PilM is a type IV pilus biogenesis protein from Enterobacteriaceae. The site studied here lay along one face of a helix, together with a neighbouring loop and the end of another helix. The binder was a 117-residue nanobody, numbered sequentially along its chain rather than by an antibody scheme. All structures and binding effects described here were computed, and none was measured.

Target sequence: MQNQLPQQARQTLAYVSALNDWRYDHPLQNGTITASQLGIPFSGHLKNQVVSNRLWVWQPAKPGLFNALLAESGHSALTGQVRGRRLFDATNTDMQVTVPDAVPDGSLVCLN

Starting nanobody: QVQLQESGGGLVQPGGSLRLSCAASGFTSSILVMRWYRQAPGEEREFVAFIIEVLGVTNYADSVKGRFTISRDNGKNTLYLQMNSLKPEDTAVYFCVATEVTNRRSWGQGTQVTVSS

Modelled complex:
Amino acid sequence: MQNQLPQQARQTLAYVSALNDWRYDHPLQNGTITASQLGIPFSGHLKNQVVSNRLWVWQPAKPGLFNALLAESGHSALTGQVRGRRLFDATNTDMQVTVPDAVPDGSLVCLN
Amino acid sequence: QVQLQESGGGLVQPGGSLRLSCAASGFTSSILVMRWYRQAPGEEREFVAFIIEVLGVTNYADSVKGRFTISRDNGKNTLYLQMNSLKPEDTAVYFCVATEVTNRRSWGQGTQVTVSS
Repeated sequence: MQNQLPQQARQTLAYVSALNDWRYDHPLQNGTITASQLGIPFSGHLKNQVVSNRLWVWQPAKPGLFNALLAESGHSALTGQVRGRRLFDATNTDMQVTVPDAVPDGSLVCLN
Repeated sequence: QVQLQESGGGLVQPGGSLRLSCAASGFTSSILVMRWYRQAPGEEREFVAFIIEVLGVTNYADSVKGRFTISRDNGKNTLYLQMNSLKPEDTAVYFCVATEVTNRRSWGQGTQVTVSS
């Protein structure tokens, strides 16, 4: 019924971009950047957390969304899916990172 | 190759209006976020406004809310800033900034806005 996946991927990447632009002006070592701080409406699906000056953005996975994120970012974003608190890339290879406790298993993650 | 060209700056009296434009060219990937920043002499760069079309969002610094309007031409990579009710404290160099889907940020050269009687 539509181009939901490319649009959702673009929205995800725009959310990550807005968070990183905010972080450029507001150094943060640990915490969550709120919709009020960011100046955008709460997305409902997208969550964020900064841990040791690294940005984690995640959402529930769904069929095709992982590939849409890769396509829309030109494969320039570190993206993975959570399995056993570890991040796995699109070739199902362990990315050698452990996700924060707040990130649910099965989530689709953009790491920055 | 990649360029952001601001225009529309100038000298204006307090209470006046200006419209800034920023033309983007040479980009090979989609621009997701466009912003205006400003910098007065001897001051740090200050956020003014951003627009994120794919999210349907605009946002403004408190100091300009209600006076400035950011917009972007659909299908074109041109960013605008309509500035009304200008005050001396709005005097600054205004910069256009674009962030692509690849997270690359590009800055324009800036355009001077001077609000003085």

In the starting model, nanobody residues L32, V54 and L55 covered PilM's helix between R10 and A14. Further along, the nanobody's R35, T99 and R105 converged on PilM D21, and its Y37 hydrogen-bonded to PilM D25. Each round mutated the parent sequence, meaning the best nanobody so far, and mutations were carried forward only when the variant improved on it.

Introduced into the parent sequence, T58I produced no net change in predicted binding. Neither threonine nor isoleucine made steady contact with PilM from this CDR2 position, which may explain why trading a hydroxyl for a more hydrophobic side chain mattered so little.

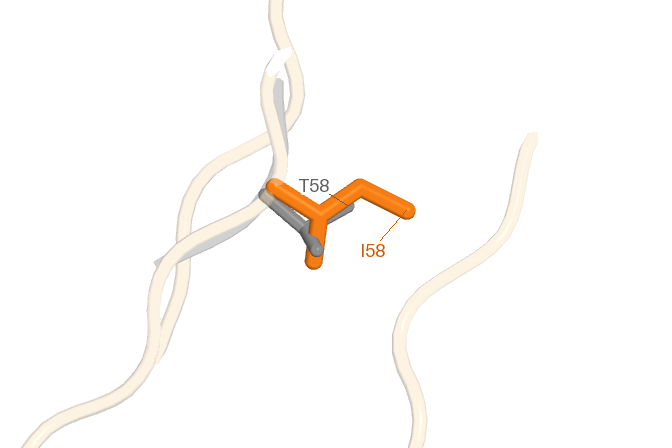
T58I, with the old side chain in gray and the new one in orange; target residues, blue in the close-ups, were too distant to be drawn here. Here and below, any dashes link polar atoms that lie close in one sampled model; some don't hold up in repeat predictions, and the text doesn't count them.

S30D made modelled binding no different. The CDR1 serine had no lasting contact, whereas aspartate lay against PilM R10 and formed a salt bridge with it. It also came close to PilM E72, so repulsion between the acids may have cancelled the attraction.

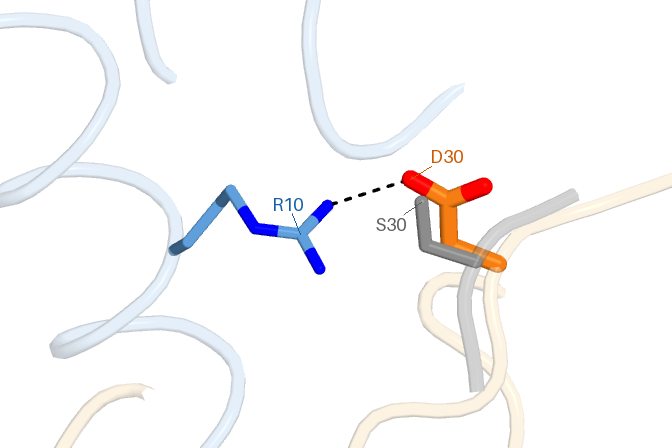
S30D beside PilM R10.

Relative to the parent sequence, T102N+R105K was predicted to bind far worse. In CDR3, T102 had rested on PilM S76, while R105 had formed a salt bridge with PilM D21 and lain against PilM Y24. The variant could not be placed reliably on the target. Lysine keeps the charge but lacks arginine's flat, multiply hydrogen-bonding head, a possible cause that this paired change could not establish.

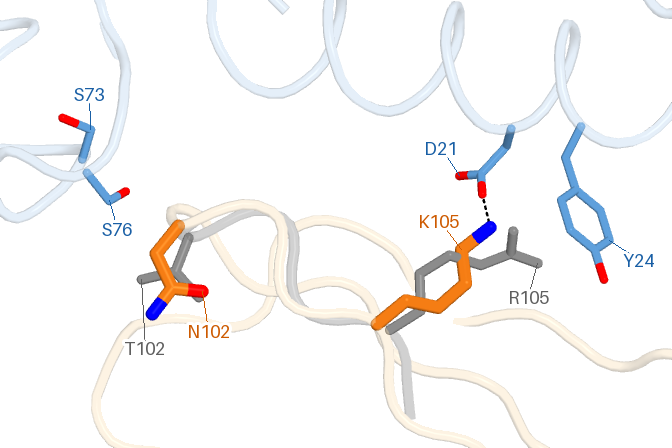
T102N+R105K with PilM D21, Y24, S73 and S76.

The modelled grip of the V54L variant loosened sharply. This CDR2 valine had fitted against PilM R10 and Q11, with a backbone hydrogen bond to the latter, and leucine left the binding mode uncertain. Since both side chains are hydrophobic, the trouble probably lay in shape: leucine is longer and branches further from the backbone.

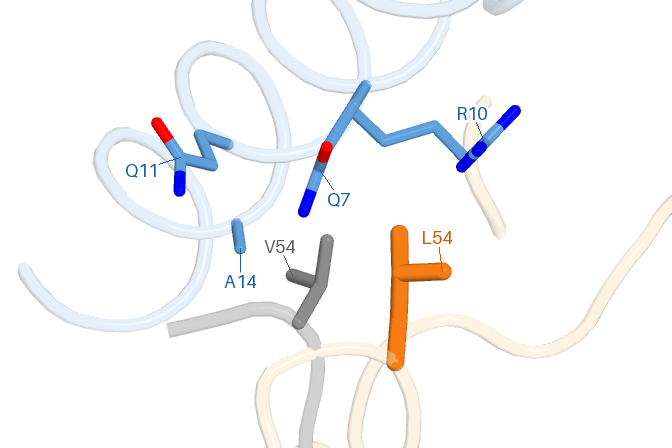
V54L with PilM Q7, R10, Q11 and A14.

Variant R105A gave a large loss in predicted affinity. Alanine could supply neither the salt bridge to PilM D21 nor a long side chain to lay against PilM Y24, and no dependable complex emerged. As a single mutation, it pointed directly to this arginine as an anchor.

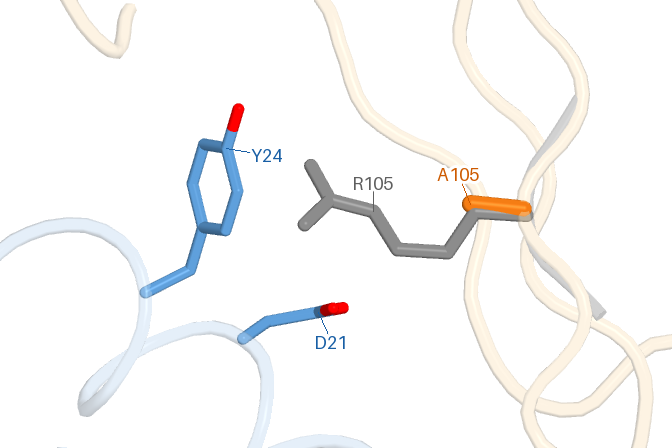
R105A, laid onto the earlier design's pose, with PilM D21 and Y24.

The next round tested V33S+N59Q, which hurt predicted binding. Nanobody V33 had sat against PilM S17, and N59 against PilM G39, but the variant had no well-defined position. Serine offers less nonpolar surface and glutamine needs more room, so either could have been responsible.

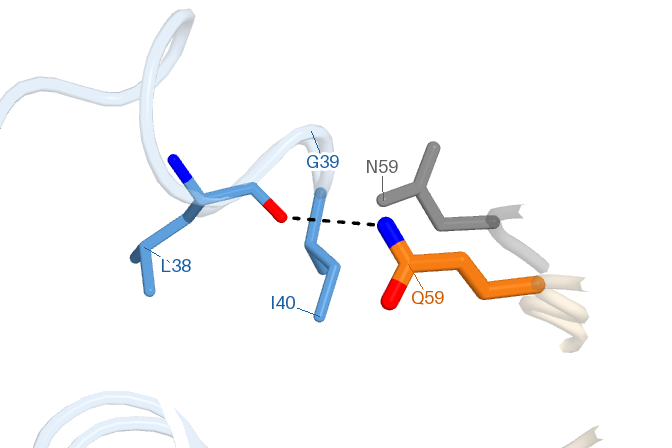
N59Q with PilM L38, G39 and I40.

Added to the parent sequence, S30D+V54F produced a large loss in computed binding. The variant's contacts could not be assigned with confidence. S30D alone had been neutral, which implicated the phenylalanine. Like leucine, it may have fitted poorly where the compact valine met PilM R10 and Q11.

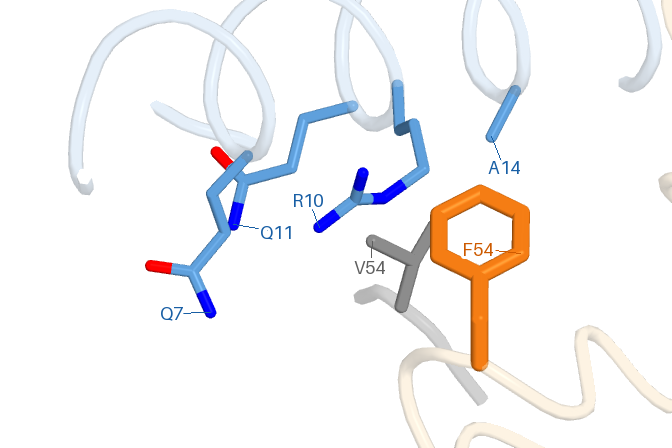
V54F with PilM Q7, R10, Q11 and A14.

S30Q left predicted binding about the same. Glutamine reached further than the noncontacting serine but only grazed PilM R10 and E72. Together with S30D, this suggested that nanobody position 30 sat on a tolerant rim of the interface.

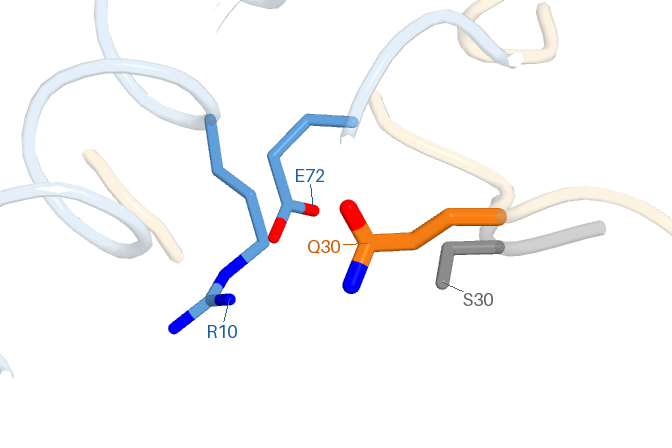
S30Q with PilM R10 and E72.

Compared with the parent sequence, N59D+T102E was expected to bind far worse. Acids replaced the neutral side chains that had touched PilM G39 and S76, and no reliable arrangement was found. Extra negative charge may have been unwelcome at a site already carrying several acids, though the mutations were not tested separately.

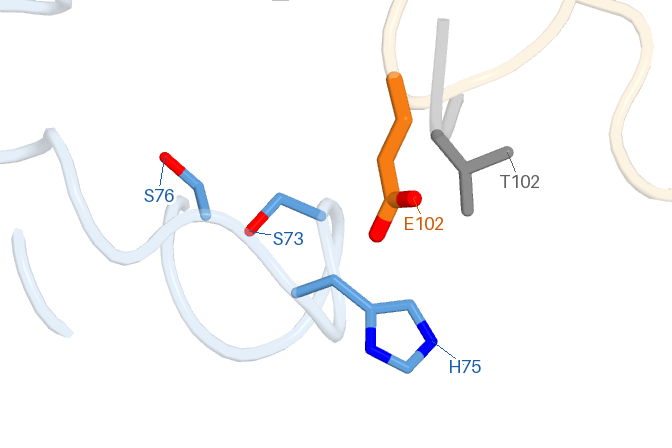
T102E with PilM S73, H75 and S76.

The predicted grip of the L32Y+T58I+E100Q variant tightened, and it became the parent sequence. Y32 kept leucine's contacts with PilM L13 and A14 and extended to PilM S17. Q100 brushed that same serine, where glutamate had made no steady contact, and I58 still had no partner. Elsewhere, nanobody V101 gained a backbone hydrogen bond to PilM N20, while N59 lost its contact with PilM G39. The broader ring or the removal of a negative charge could have helped, but neither was isolated.

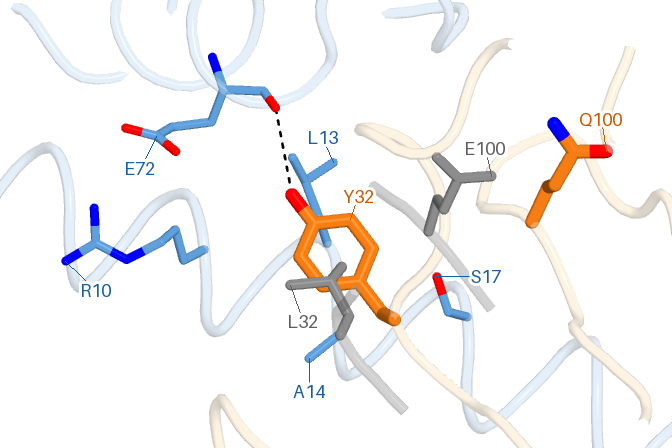
L32Y+E100Q with PilM R10, L13, A14, S17 and E72.

Variant Y32L+R105L showed a steep drop in predicted affinity. In the new parent sequence, R105 had formed salt bridges with PilM D21 and D25, made hydrogen bonds involving the backbone to PilM D21 and Y24, and leaned on that tyrosine. Leucine could not pair with the acids, and the variant found no convincing placement. Losing the arginine was the likelier cause, since the starting nanobody had accommodated L32.

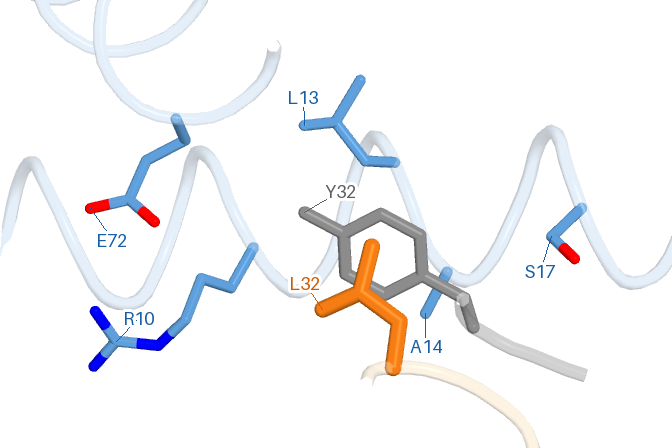
Y32L with PilM R10, L13, A14, S17 and E72.

Next came V54G+R105I, which badly hurt modelled binding. Glycine removed the side chain that had covered PilM R10, Q11 and A14, and isoleucine removed the charge facing PilM D21 and D25. The resulting complex was too uncertain to read, but both positions had already proved sensitive to single mutations.

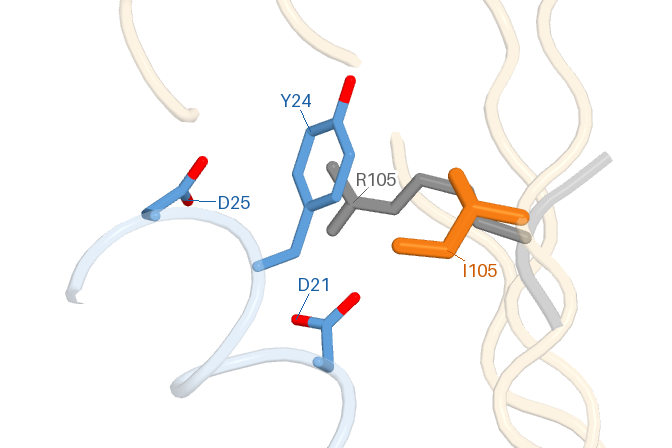
R105I with PilM D21, Y24 and D25.

Introduced into the parent sequence, T102N produced a gain in predicted binding and was carried forward. The contacts did not explain why: asparagine gave up threonine's steady contact with PilM S76, and nanobody V101 lost its backbone hydrogen bond to PilM N20. The result did cast suspicion on the lysine in T102N+R105K, although that round had used a different parent sequence.

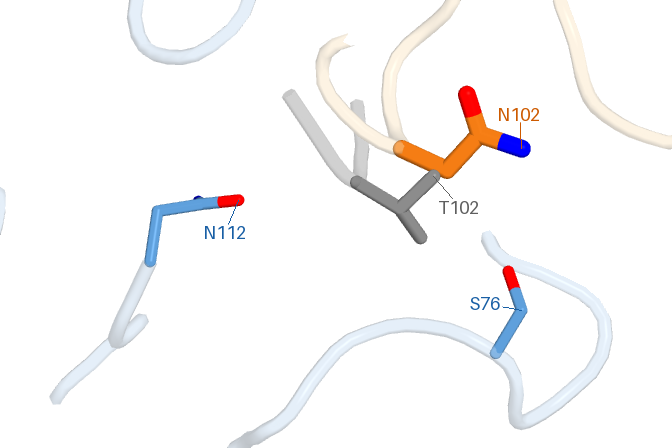
T102N with PilM S76 and N112.

L55M+N103Q made computed binding much weaker. Nanobody L55 had nestled against PilM Q11 and A14, while N103 had met PilM N20 and made a backbone hydrogen bond to PilM Y24. The variant's orientation was unresolved. Both swaps keep the general chemistry while lengthening the side chain, suggesting a close fit at one or both positions.

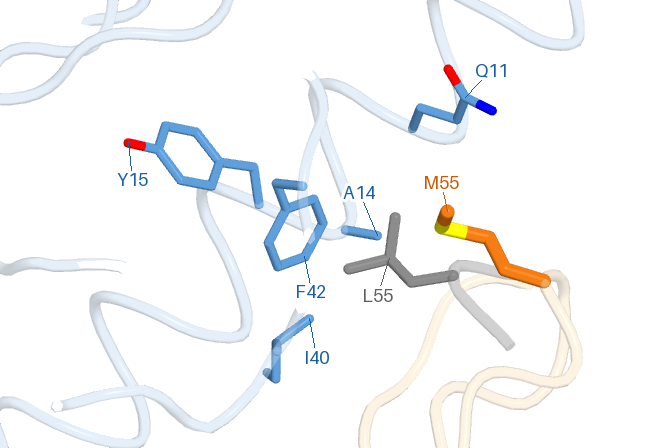
L55M with PilM Q11, A14, Y15, I40 and F42.

Relative to the parent sequence, Y32N was predicted to bind about the same, so the tyrosine stayed. Its ring had covered PilM L13, A14 and S17, whereas asparagine only skimmed the serine. That packing was apparently dispensable in this background, a reason not to credit the earlier triple mutation's gain to L32Y alone.

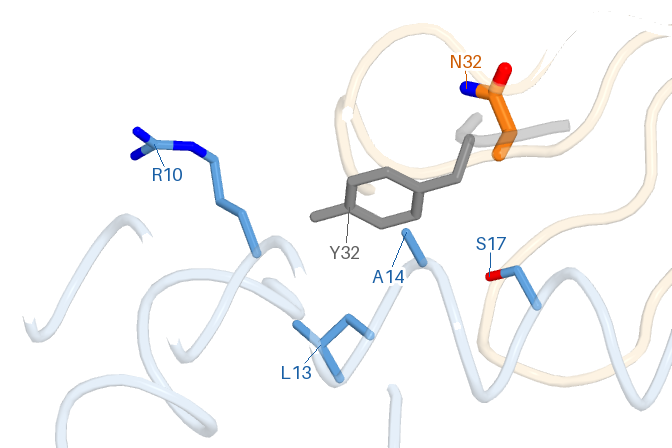
Y32N with PilM R10, L13, A14 and S17.

The modelled grip of the Y32W+I52L+R105F variant loosened greatly. Nanobody Y32 had lain along the target helix, and I52 had lightly touched PilM A14, A18 and I40. No trustworthy contacts were available for the variant. Phenylalanine might in principle stack on PilM Y24 but cannot form salt bridges, and the loss resembled those of the other variants lacking R105, though the accompanying mutations may have contributed.

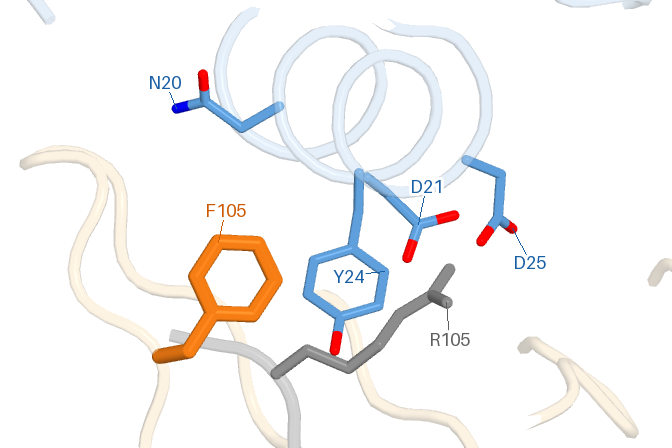
R105F with PilM N20, D21, Y24 and D25.

Variant S29K+F50R gave a gain in predicted affinity and became the parent sequence. In CDR1, serine had scarcely reached PilM S76, whereas lysine hydrogen-bonded to the backbone of PilM A71 and lay against PilM E72. In CDR2, phenylalanine had only grazed PilM L38 and G39, whereas arginine formed a salt bridge with PilM D21 and a hydrogen bond to the backbone of PilM L38.

Nearby, nanobody R35 gained packing against PilM D21, Q100 gained a backbone hydrogen bond to PilM N20, and Y32 exchanged PilM S17 for R10. Long, positive side chains plausibly suited these acids and backbone carbonyls, but each mutation's share remained unknown.

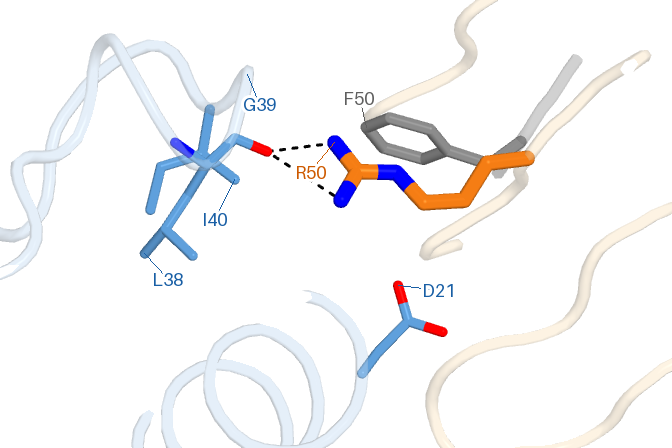
F50R with PilM D21, L38, G39 and I40.

The following round tested Y32W+R50M, which hurt predicted binding severely. Tryptophan kept the contacts with PilM R10, L13 and A14 and added PilM S17, and nanobody V101 picked up PilM A77. Methionine, however, made only glancing contact with PilM D21, losing arginine's salt bridge and its hydrogen bond to PilM L38. Nanobody Q100 also lost its bond to PilM N20. The lost polar contacts probably outweighed the extra packing, although a cost from tryptophan could not be excluded.

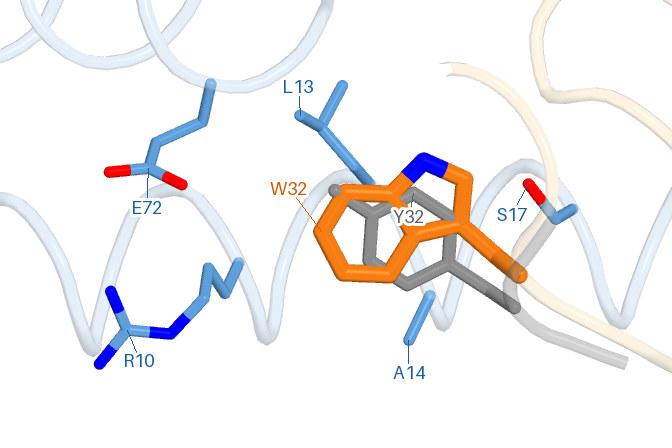
Y32W with PilM R10, L13, A14, S17 and E72.

The best design overall carried S29K+L32Y+F50R+T58I+E100Q+T102N. It was predicted to bind far better than the starting nanobody, and its interface was modelled with confidence.

Final nanobody: QVQLQESGGGLVQPGGSLRLSCAASGFTKSIYVMRWYRQAPGEEREFVARIIEVLGVINYADSVKGRFTISRDNGKNTLYLQMNSLKPEDTAVYFCVATQVNNRRSWGQGTQVTVSS

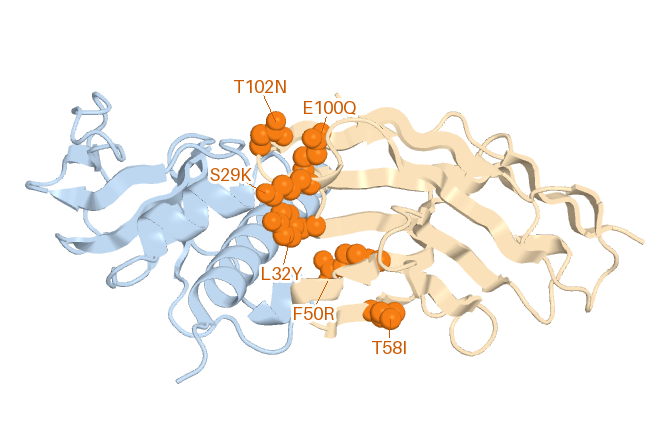
The final complex, with PilM in pale blue, the nanobody in pale orange and the side chains that differ from the start as orange spheres.

Taken together, the predictions favoured a binder that met PilM D21 and D25 with positive charge and hydrogen bonds. Nanobody R35, R50 and R105 supplied the salt bridges, supported by Y37 and T99, with the clearest evidence for arginine at 105. Against PilM R10, Q11 and A14, they favoured a compact valine at nanobody position 54, with leucine retained at 55. The best design also placed K29 beside PilM A71 and E72, carried asparagine at 102, and used CDR3 backbone hydrogen bonds to hold PilM S17, N20 and Y24.

Nanobody positions 30, 32 and 58 tolerated the single mutations tried. The predictions argued against replacing R105 or changing the size of V54. Less certainly, because the changes came in pairs, they also argued against giving up R50, combining V33S with N59Q, lengthening the side chains at 55 and 103, or placing acids at 59 and 102.